# Mutating a minibinder against a LexA family protein

The target is a LexA family protein from Neokomagataea, possibly a single domain of it.

Target sequence: MTSYKGDRTTGFASPAAEACEGPVDLIAVLDLTRPQRYPMRVTGQSLESRGVRDGDIVIVDTALPLQAGRLVIACLNETLTLATVTRDQKGWWLQAATPGVPPRQLSSQEEIMLWGIVDGLVRLDP

Starting minibinder: MELLELIKKLLKKLKKKYKKFKKKMKKIFKKKDGVNDEQFDKFWQNFDEVFQEIMEALEKKLN

Predicted complex (target, then binder):
């Protein structure tokens, strides 16, 4: 049983007509040739609600401007981790993916290091 | 030229990027206060393993 499943989904003639046109992985890899982008493996399960699983590979971009709601790579005391960026009247904040960690204001923490904004995933599935 | 030849070309580009990225990140690391050697080493180890995995997955499509 293998790949063919799914069937009877949309109006497309075959399952390959579009999204599974092999290039999906190649497009992600082509994206990594851009000088400001790099891959990073995520560890931990605290971001499963956002579709990022333990062991996933994310694409990080160091040139994108900061935007509220985005995932970023931040260095928090010894560990690079994912965090969500938020903004309010006092400025920009990082909410670490780890449960129970209070939000940290970017300008108030020297241990918080932004290493880029998450802008995609790489799937290595054949 | 075939798709396989394009994948080979892409692998060469990624390898070249890998060399440039290491030098770039070392330069950035020296500018950032508060980032210690252990954090950088862990970052680099993670990146290196991931990058090799991506290259290996592409090479499997050639075979």
């Amino acid at each position: 049983m293998t790949s063919y499943k799914g069937d009877r989904t949309t109006g497309f003639a075959s399952p390959a007509a579009e999204a599974c046109e092999g290039p999906v992985d190649l497009i992600a890899v082509l994206d990594l040739t851009r000088p400001q982008r790099y891959p990073m493996r995520v560890t931990g399960q605290s971001l499963e609600s956002r579709g990022v699983r333990d062991g996933d590979i994310v694409i990080v971009d160091t040139a994108l401007p900061l935007q509220a709601g985005r995932l970023v790579i931040a260095c928090l005391n010894e560990t690079l981790t994912l965090a969500t960026v938020t903004r309010d009247q006092k400025g920009w904040w990082l909410q670490a993916a780890t449960p129970g960690v209070p939000p940290r204001q970017l300008s108030s923490q020297e241990e918080i290091m932004l290493w880029g904004i998450v802008d995609g995933l790489v799937r290595l599935d054949p | 030229m075939e798709l396989l030849e394009l994948i080979k070309k892409l692998l060469k580009k990624l390898k070249k990027k890998y060399k440039k990225f290491k030098k770039k990140m070392k330069k950035i690391f020296k500018k950032k206060d508060g980032v210690n050697d252990e954090q950088f080493d862990k970052f680099w180890q993670n990146f290196d393993e991931v990058f090799q995995e991506i290259m290996e997955a592409l090479e499997k499509k050639l075979n």

All structures and binding effects described here are computed predictions, not measurements.

## Met47 and Leu50

The starting design is the first reference. Methionine in place of its Phe47, with leucine in place of Val50, is strongly disfavored by the calculation, and no reliable complex emerges. Both positions lie on the binder's second helix: Phe47 rests on the target's Tyr38 and Pro39, and Val50 on Pro39, Arg41 and Ile57. Losing a flat ring or crowding this strand surface could each be responsible.

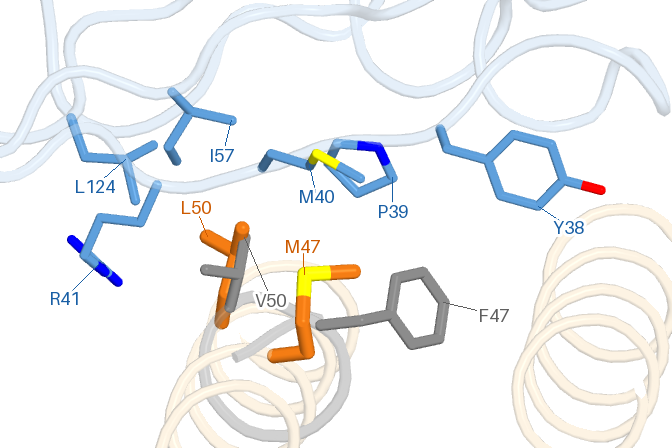
Leu50 and Met47 near target Tyr38, Pro39, Arg41 and Ile57, with old side chains gray, new ones orange and target residues blue. Throughout, dashed lines are the polar contacts of just the one model drawn; the text follows the consensus of the predictions, so the two can differ.

## His43 and Leu54

The calculation heavily disfavors histidine in place of Phe43 together with leucine in place of Ile54, leaving the binding mode uncertain. In the reference, Phe43 lies against the target's Tyr38, Met40, Leu80 and Trp115, while Ile54 meets Pro39. A smaller, polar ring probably suits that hydrophobic patch poorly, although leucine's different branching may also matter.

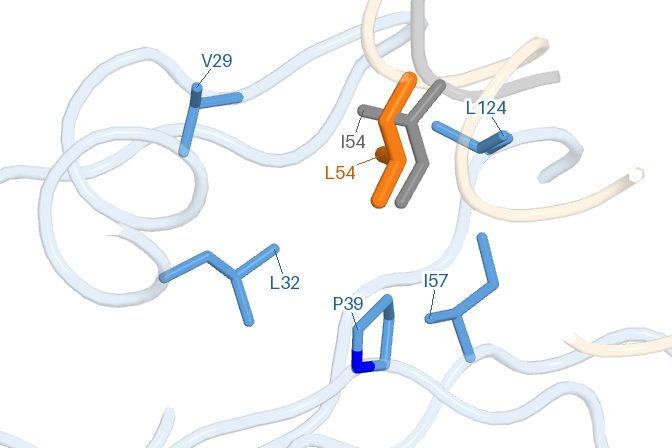
Leucine in place of Ile54, near target Val29, Pro39 and Ile57.

## Gln10 and Ile50

Glutamine in place of Leu10, paired with isoleucine in place of Val50, is sharply disfavored and yields no dependable pose. Leu10, on the binder's first helix, covers the target's helical Val29 and Leu30, which offer an amide little. Isoleucine, meanwhile, adds bulk where Val50 already reaches the target's Pro39 and Ile57.

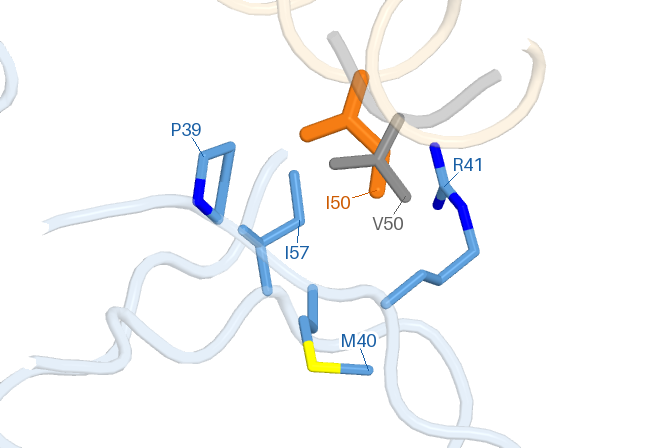
Isoleucine in place of Val50, beside target Pro39, Met40, Arg41 and Ile57.

## Ser17 and Tyr50

With serine in place of Lys17 and tyrosine in place of Val50, the design is strongly disfavored and cannot be placed with confidence. The binder's Lys17 donates hydrogen bonds to the backbone of the target's Leu32, Arg34 and Arg37, which serine is probably too short to reach. Every enlargement of position 50 so far has lost, though always alongside another mutation.

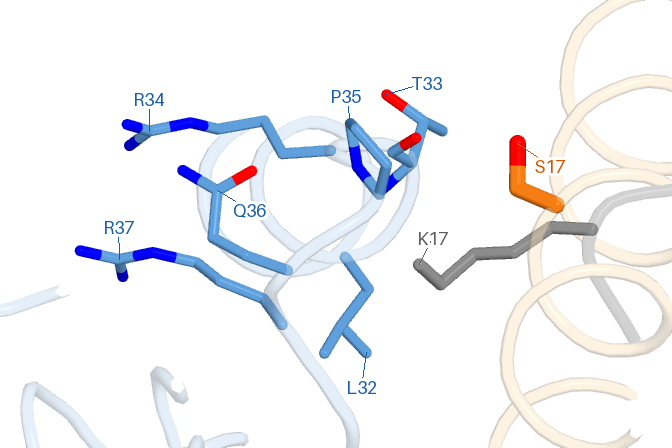
Serine in place of Lys17, overlaid on the reference pose near target Leu32, Arg34 and Arg37.

## Phe3 and Asp46

Phenylalanine in place of Leu3 and aspartate in place of Asn46 are together disfavored by the calculation. Phe3 settles against the target's Leu26, which leucine only grazed. Asn46, however, lay against the target's Met40 and Arg41 and hydrogen-bonded to the Arg41 backbone, whereas Asp46 holds no lasting contact. That loss seems to outweigh the gain; a nearby arginine does not guarantee an acid a salt bridge.

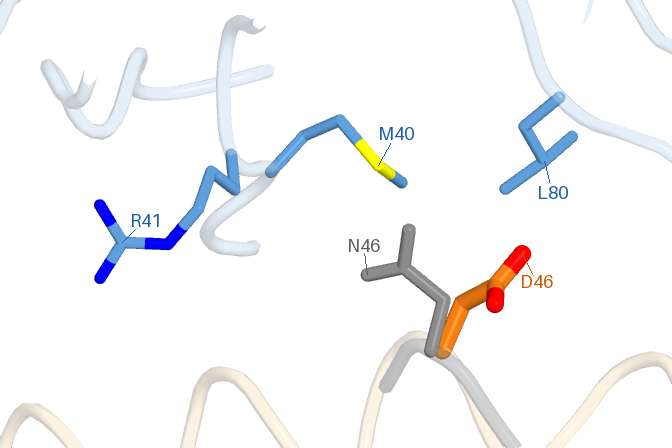
Aspartate in place of Asn46, near target Met40, Arg41 and Leu80.

## Lys14 and Glu32

The calculation strongly disfavors lysine in place of Leu14 combined with glutamate in place of Lys32, and finds no convincing arrangement. The binder's Leu14 sits against the target's Leu32 and Thr33, whereas its Lys32, in the loop between the helices, only skims the target. Putting a charge into a nonpolar contact is the likelier cost.

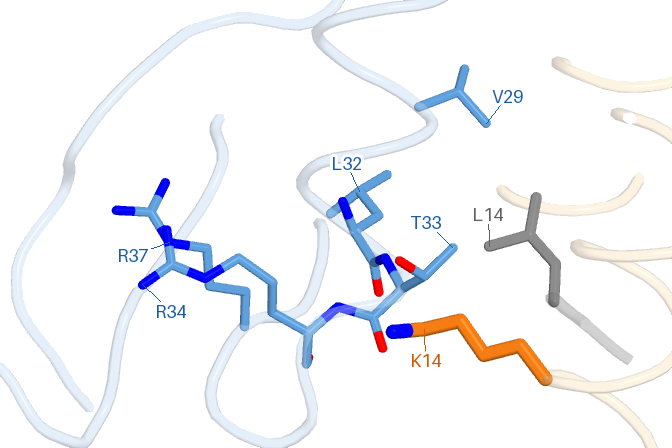
Lysine in place of Leu14, overlaid on the reference pose near target Val29, Leu32 and Thr33.

## Thr2 and Met61

Threonine in place of Glu2, with methionine in place of Lys61, is strongly favored by the calculation. Position 2 stays clear of the target either way. Near the end of the second helix, Lys61 had no stable partner, but Met61 lies on the target's Pro23 and Leu26, and the binder's Ala57 now reaches Pro23. This extension of the hydrophobic interface plausibly explains the gain. The design becomes the reference.

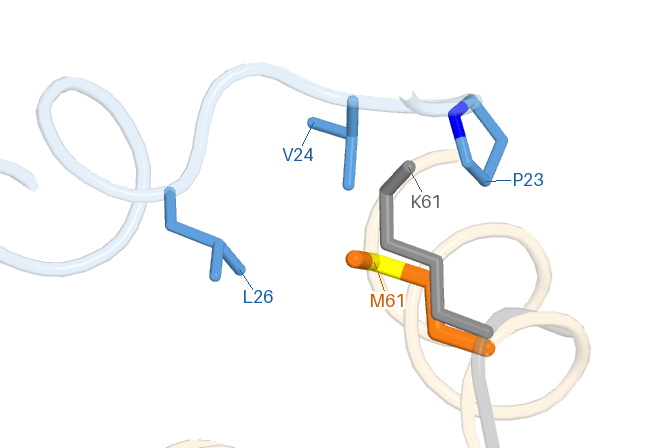
Methionine in place of Lys61 near target Pro23, Val24 and Leu26, with the old binder overlaid on the new pose.

## Tyr10 and Tyr29

Tyrosines in place of Leu10 and Phe29 are disfavored, and the binder shifts. Tyr10 leaves the target's Val29 and Leu30 for Ile27 and Thr33, hydrogen-bonding to the Leu32 backbone. In the binder's loop, Tyr29 gives up the contact that phenylalanine made with the target's Trp115. The new hydrogen bond apparently does not repay the disturbed packing.

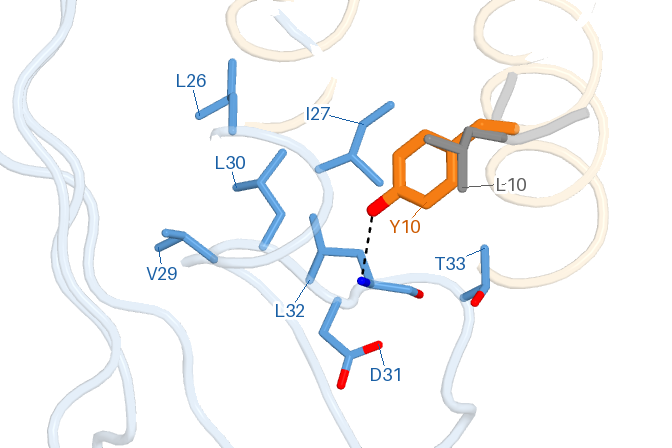
Tyrosine in place of Leu10, near target Ile27, Val29, Leu30, Leu32 and Thr33.

## Leu29 and Asp53

Leucine in place of Phe29, with aspartate in place of Glu53, is heavily disfavored. Yet Leu29 still touches the target's Trp115, and Asp53 keeps the salt bridge to its Arg41. Farther along, the binder's Ala57 and Met61 lose the target's Pro23, and Leu58 loses Val24. The shorter acid may pull the helix out of position, but the local contacts do not explain so large a drop.

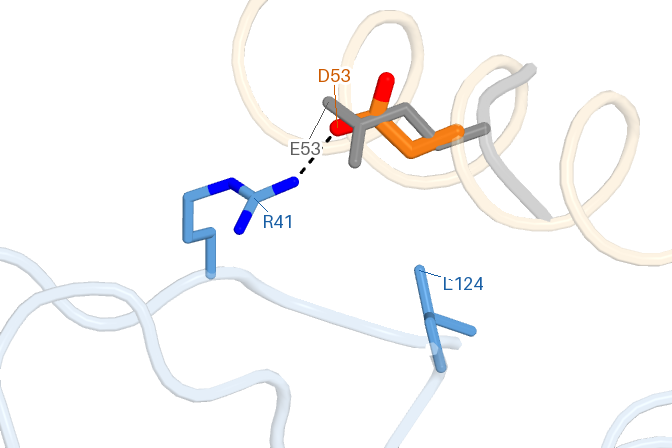
Aspartate in place of Glu53, beside target Arg41 and Leu124.

## Ser39 and Ala50

The calculation favors serine in place of Gln39 together with alanine in place of Val50. Gln39 leaned on the target's Glu78; Ser39 instead meets Thr79 and hydrogen-bonds to the Leu80 backbone. Ala50 retains the target's Pro39 and Ile57 and trades Arg41 for Met40. The binder's Asn36 also gains a backbone-to-backbone hydrogen bond with the target's Glu78. Smaller side chains may let the helix seat more closely, though neither can claim the credit alone. Both enter the reference.

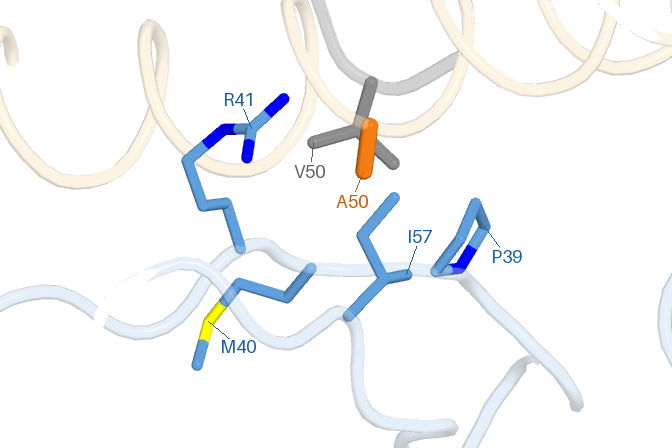
Alanine in place of Val50, near target Pro39, Met40, Arg41 and Ile57.

## Arg28 and Pro40

Arginine in place of Ile28, along with proline in place of Phe40, is strongly disfavored. Neither position has much target contact before or after. Nearby, however, the binder's Val35 leaves the target's Cys75 and Leu80, and its Asn36 loses the backbone pairing with Glu78. Proline early in the second helix may distort the adjoining loop, and both mutations remove hydrophobic groups that could support the binder's fold.

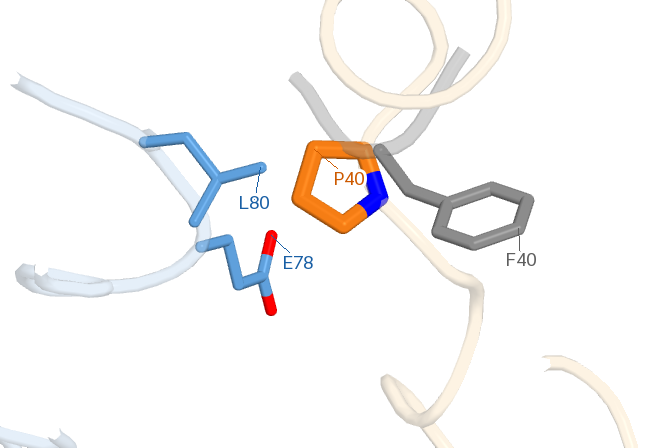
Proline in place of Phe40, near target Glu78 and Leu80.

## Ala32 and Ala53

Alanines in place of Lys32 and Glu53 are disfavored by the calculation. Ala32 makes fuller contact with the target's Trp115 than lysine did. Ala53 forfeits the salt bridge to the target's Arg41 and only brushes Ile57 and Leu124, against which glutamate rested. Taken with the aspartate result, this suggests that glutamate's length matters as well as its charge.

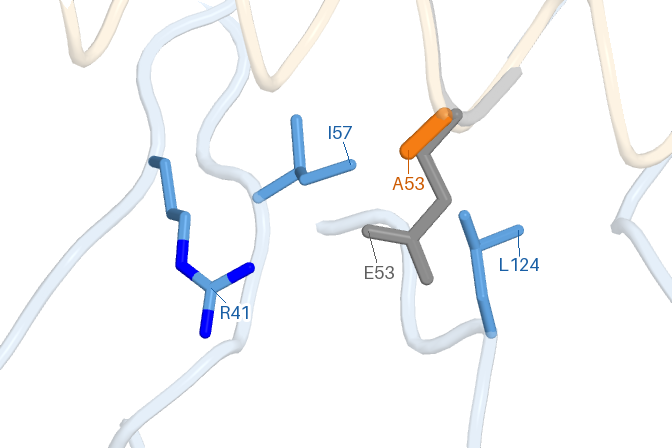
Alanine in place of Glu53, near target Arg41, Ile57 and Leu124.

## Lys46 and Leu61

The calculation sharply disfavors lysine in place of Asn46 paired with leucine in place of Met61. Lys46 preserves the backbone hydrogen bond to the target's Arg41, contacts Met40 and bonds to Thr43. Leu61 keeps the target's Pro23 but exchanges Leu26 for Val24. Elsewhere, the binder's Ile7 also loses Leu26, and its Val35 loses Cys75 and Leu80. Both ends of the interface seem to loosen, despite the added polar contact.

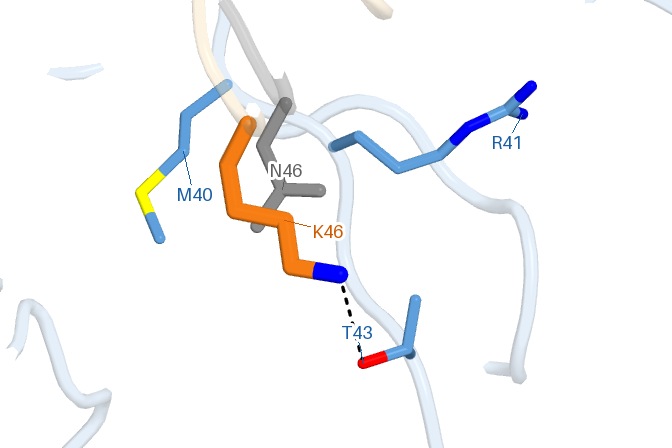
Lysine in place of Asn46, beside target Met40, Arg41 and Thr43.

## Ser21 and Leu35

Serine in place of Phe21, with leucine in place of Val35, is disfavored. Ser21 still touches the target's Tyr38, though it offers less surface than a ring. Val35 nestled against the target's Cys75 and Leu80, whereas Leu35 only grazes Cys75, and the binder's Asn36 loses its hydrogen bonds to Glu78. The loop may be unable to accommodate the longer side chain in its former position.

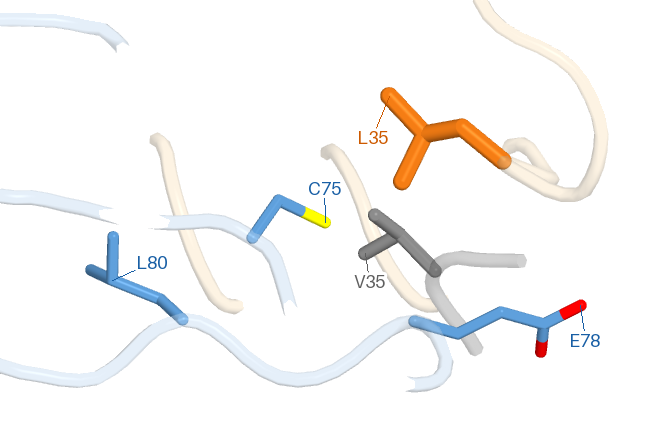
Leucine in place of Val35, near target Cys75, Glu78 and Leu80.

## Tyr25 and Arg60

Tyrosine in place of Met25 and arginine in place of Lys60 are jointly favored by the calculation. Neither position, on the first and second helix respectively, holds a persistent target contact before or after. The binder's Phe47 newly reaches the target's Val60, but the contacts do not otherwise account for the gain, which may be indirect. This design is now the reference.

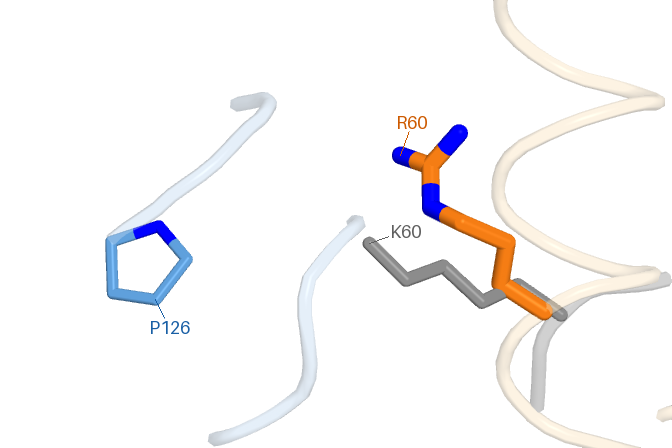
Arginine in place of Lys60, with target Pro126.

## Glu32 and Pro54

Glutamate in place of Lys32, combined with proline in place of Ile54, is heavily disfavored, with no trustworthy complex. Lys32 has no regular partner in the reference, but Ile54 lies against the target's Pro39, Ile57 and Val122. Proline removes that side chain and a backbone hydrogen-bond donor in mid-helix, making it the main suspect. Still, Glu32 has appeared in an earlier large loss and cannot be cleared.

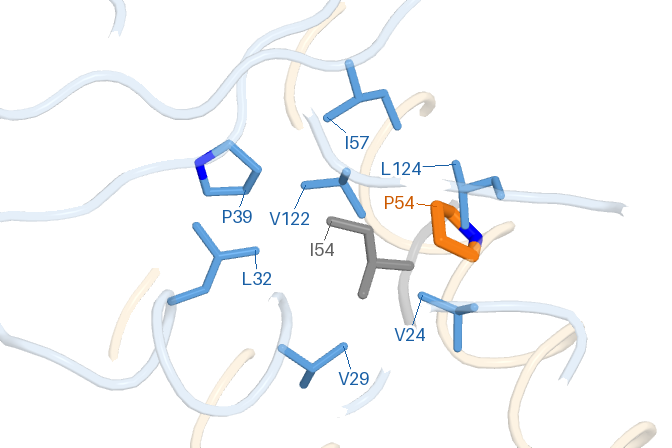
Proline in place of Ile54, overlaid on the reference pose near target Pro39, Ile57 and Val122.

## Asn34 and Val50

The calculation disfavors asparagine in place of Gly34 together with valine in place of Ala50. Loop position 34 remains at the fringe of the interface. Val50 again contacts the target's Arg41 instead of Met40, and the binder's Asn46 loses its backbone hydrogen bond to Arg41. This fits the idea that bulk at position 50 holds the helix away, although losing glycine's flexibility may contribute.

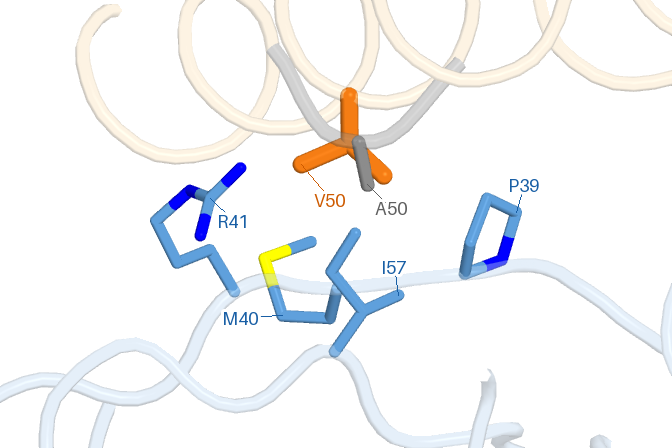
Valine in place of Ala50, near target Pro39, Met40, Arg41 and Ile57.

## Leu13 and Met57

Leucine in place of Lys13, with methionine in place of Ala57, is disfavored. Leu13 touches the target's Thr33, as lysine did. Met57 adds the target's Pro23 to alanine's contact with Val24, but the binder's Leu58 loses Val24 and Val29, and its Met61 loses Leu26. The larger residue appears to gain contact at its neighbors' expense.

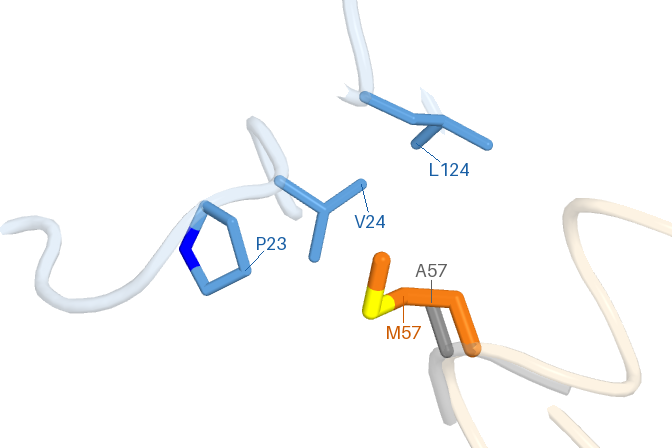
Methionine in place of Ala57, near target Pro23, Val24 and Leu124.

## The resulting design

The best design carries Thr2, Tyr25, Ser39, Ala50, Arg60 and Met61. The calculation strongly favors it over the start and predicts its interface with confidence.

Final sequence: MTLLELIKKLLKKLKKKYKKFKKKYKKIFKKKDGVNDESFDKFWQNFDEAFQEIMEALERMLN

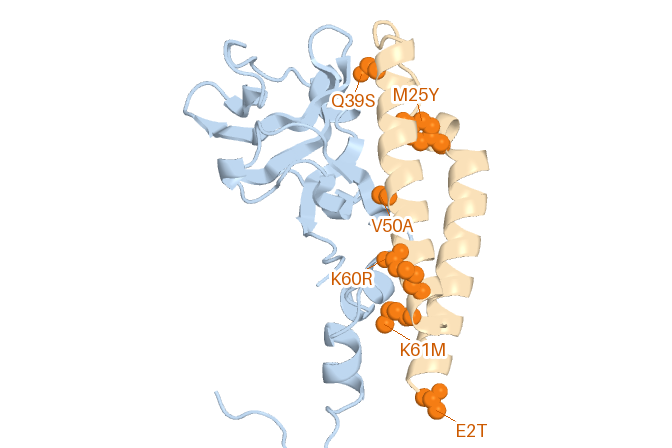
The whole final complex, with the target pale blue, the binder pale orange and side chains that differ from the start as orange spheres.

## What the target wants from a binder

Because mutations came in pairs, preferences at single positions remain inferences. The predictions favor broad hydrophobic coverage. The binder's Phe21, Phe47 and Phe51 gather around the target's Tyr38, with Ile54 on Pro39. Binder Phe43 lies on the target's Met40, Ile73 and Leu80, and Phe29 and Phe40 meet its Trp115. Aliphatic side chains at binder positions 7, 10, 58 and 61 cover the target's surface from Pro23 to Leu30, with Met61 accompanying the largest predicted gain.

Polar groups are favored where they reach a specific partner: binder Lys17 at the target backbone of Leu32, Arg34 and Arg37; Asn36 and Ser39 at the backbone of Glu78 and Leu80; and Asn46 and Glu53 at Arg41. Compact residues appear to suit the close approaches, with valine at binder position 35 and alanine at 50 and 57.

The predictions argue against enlarging those compact residues, putting polar or charged groups on the hydrophobic patches, shortening Lys17 or Glu53, and placing proline in the second helix. A new contact seems worthwhile only when the surrounding interface stays largely in place.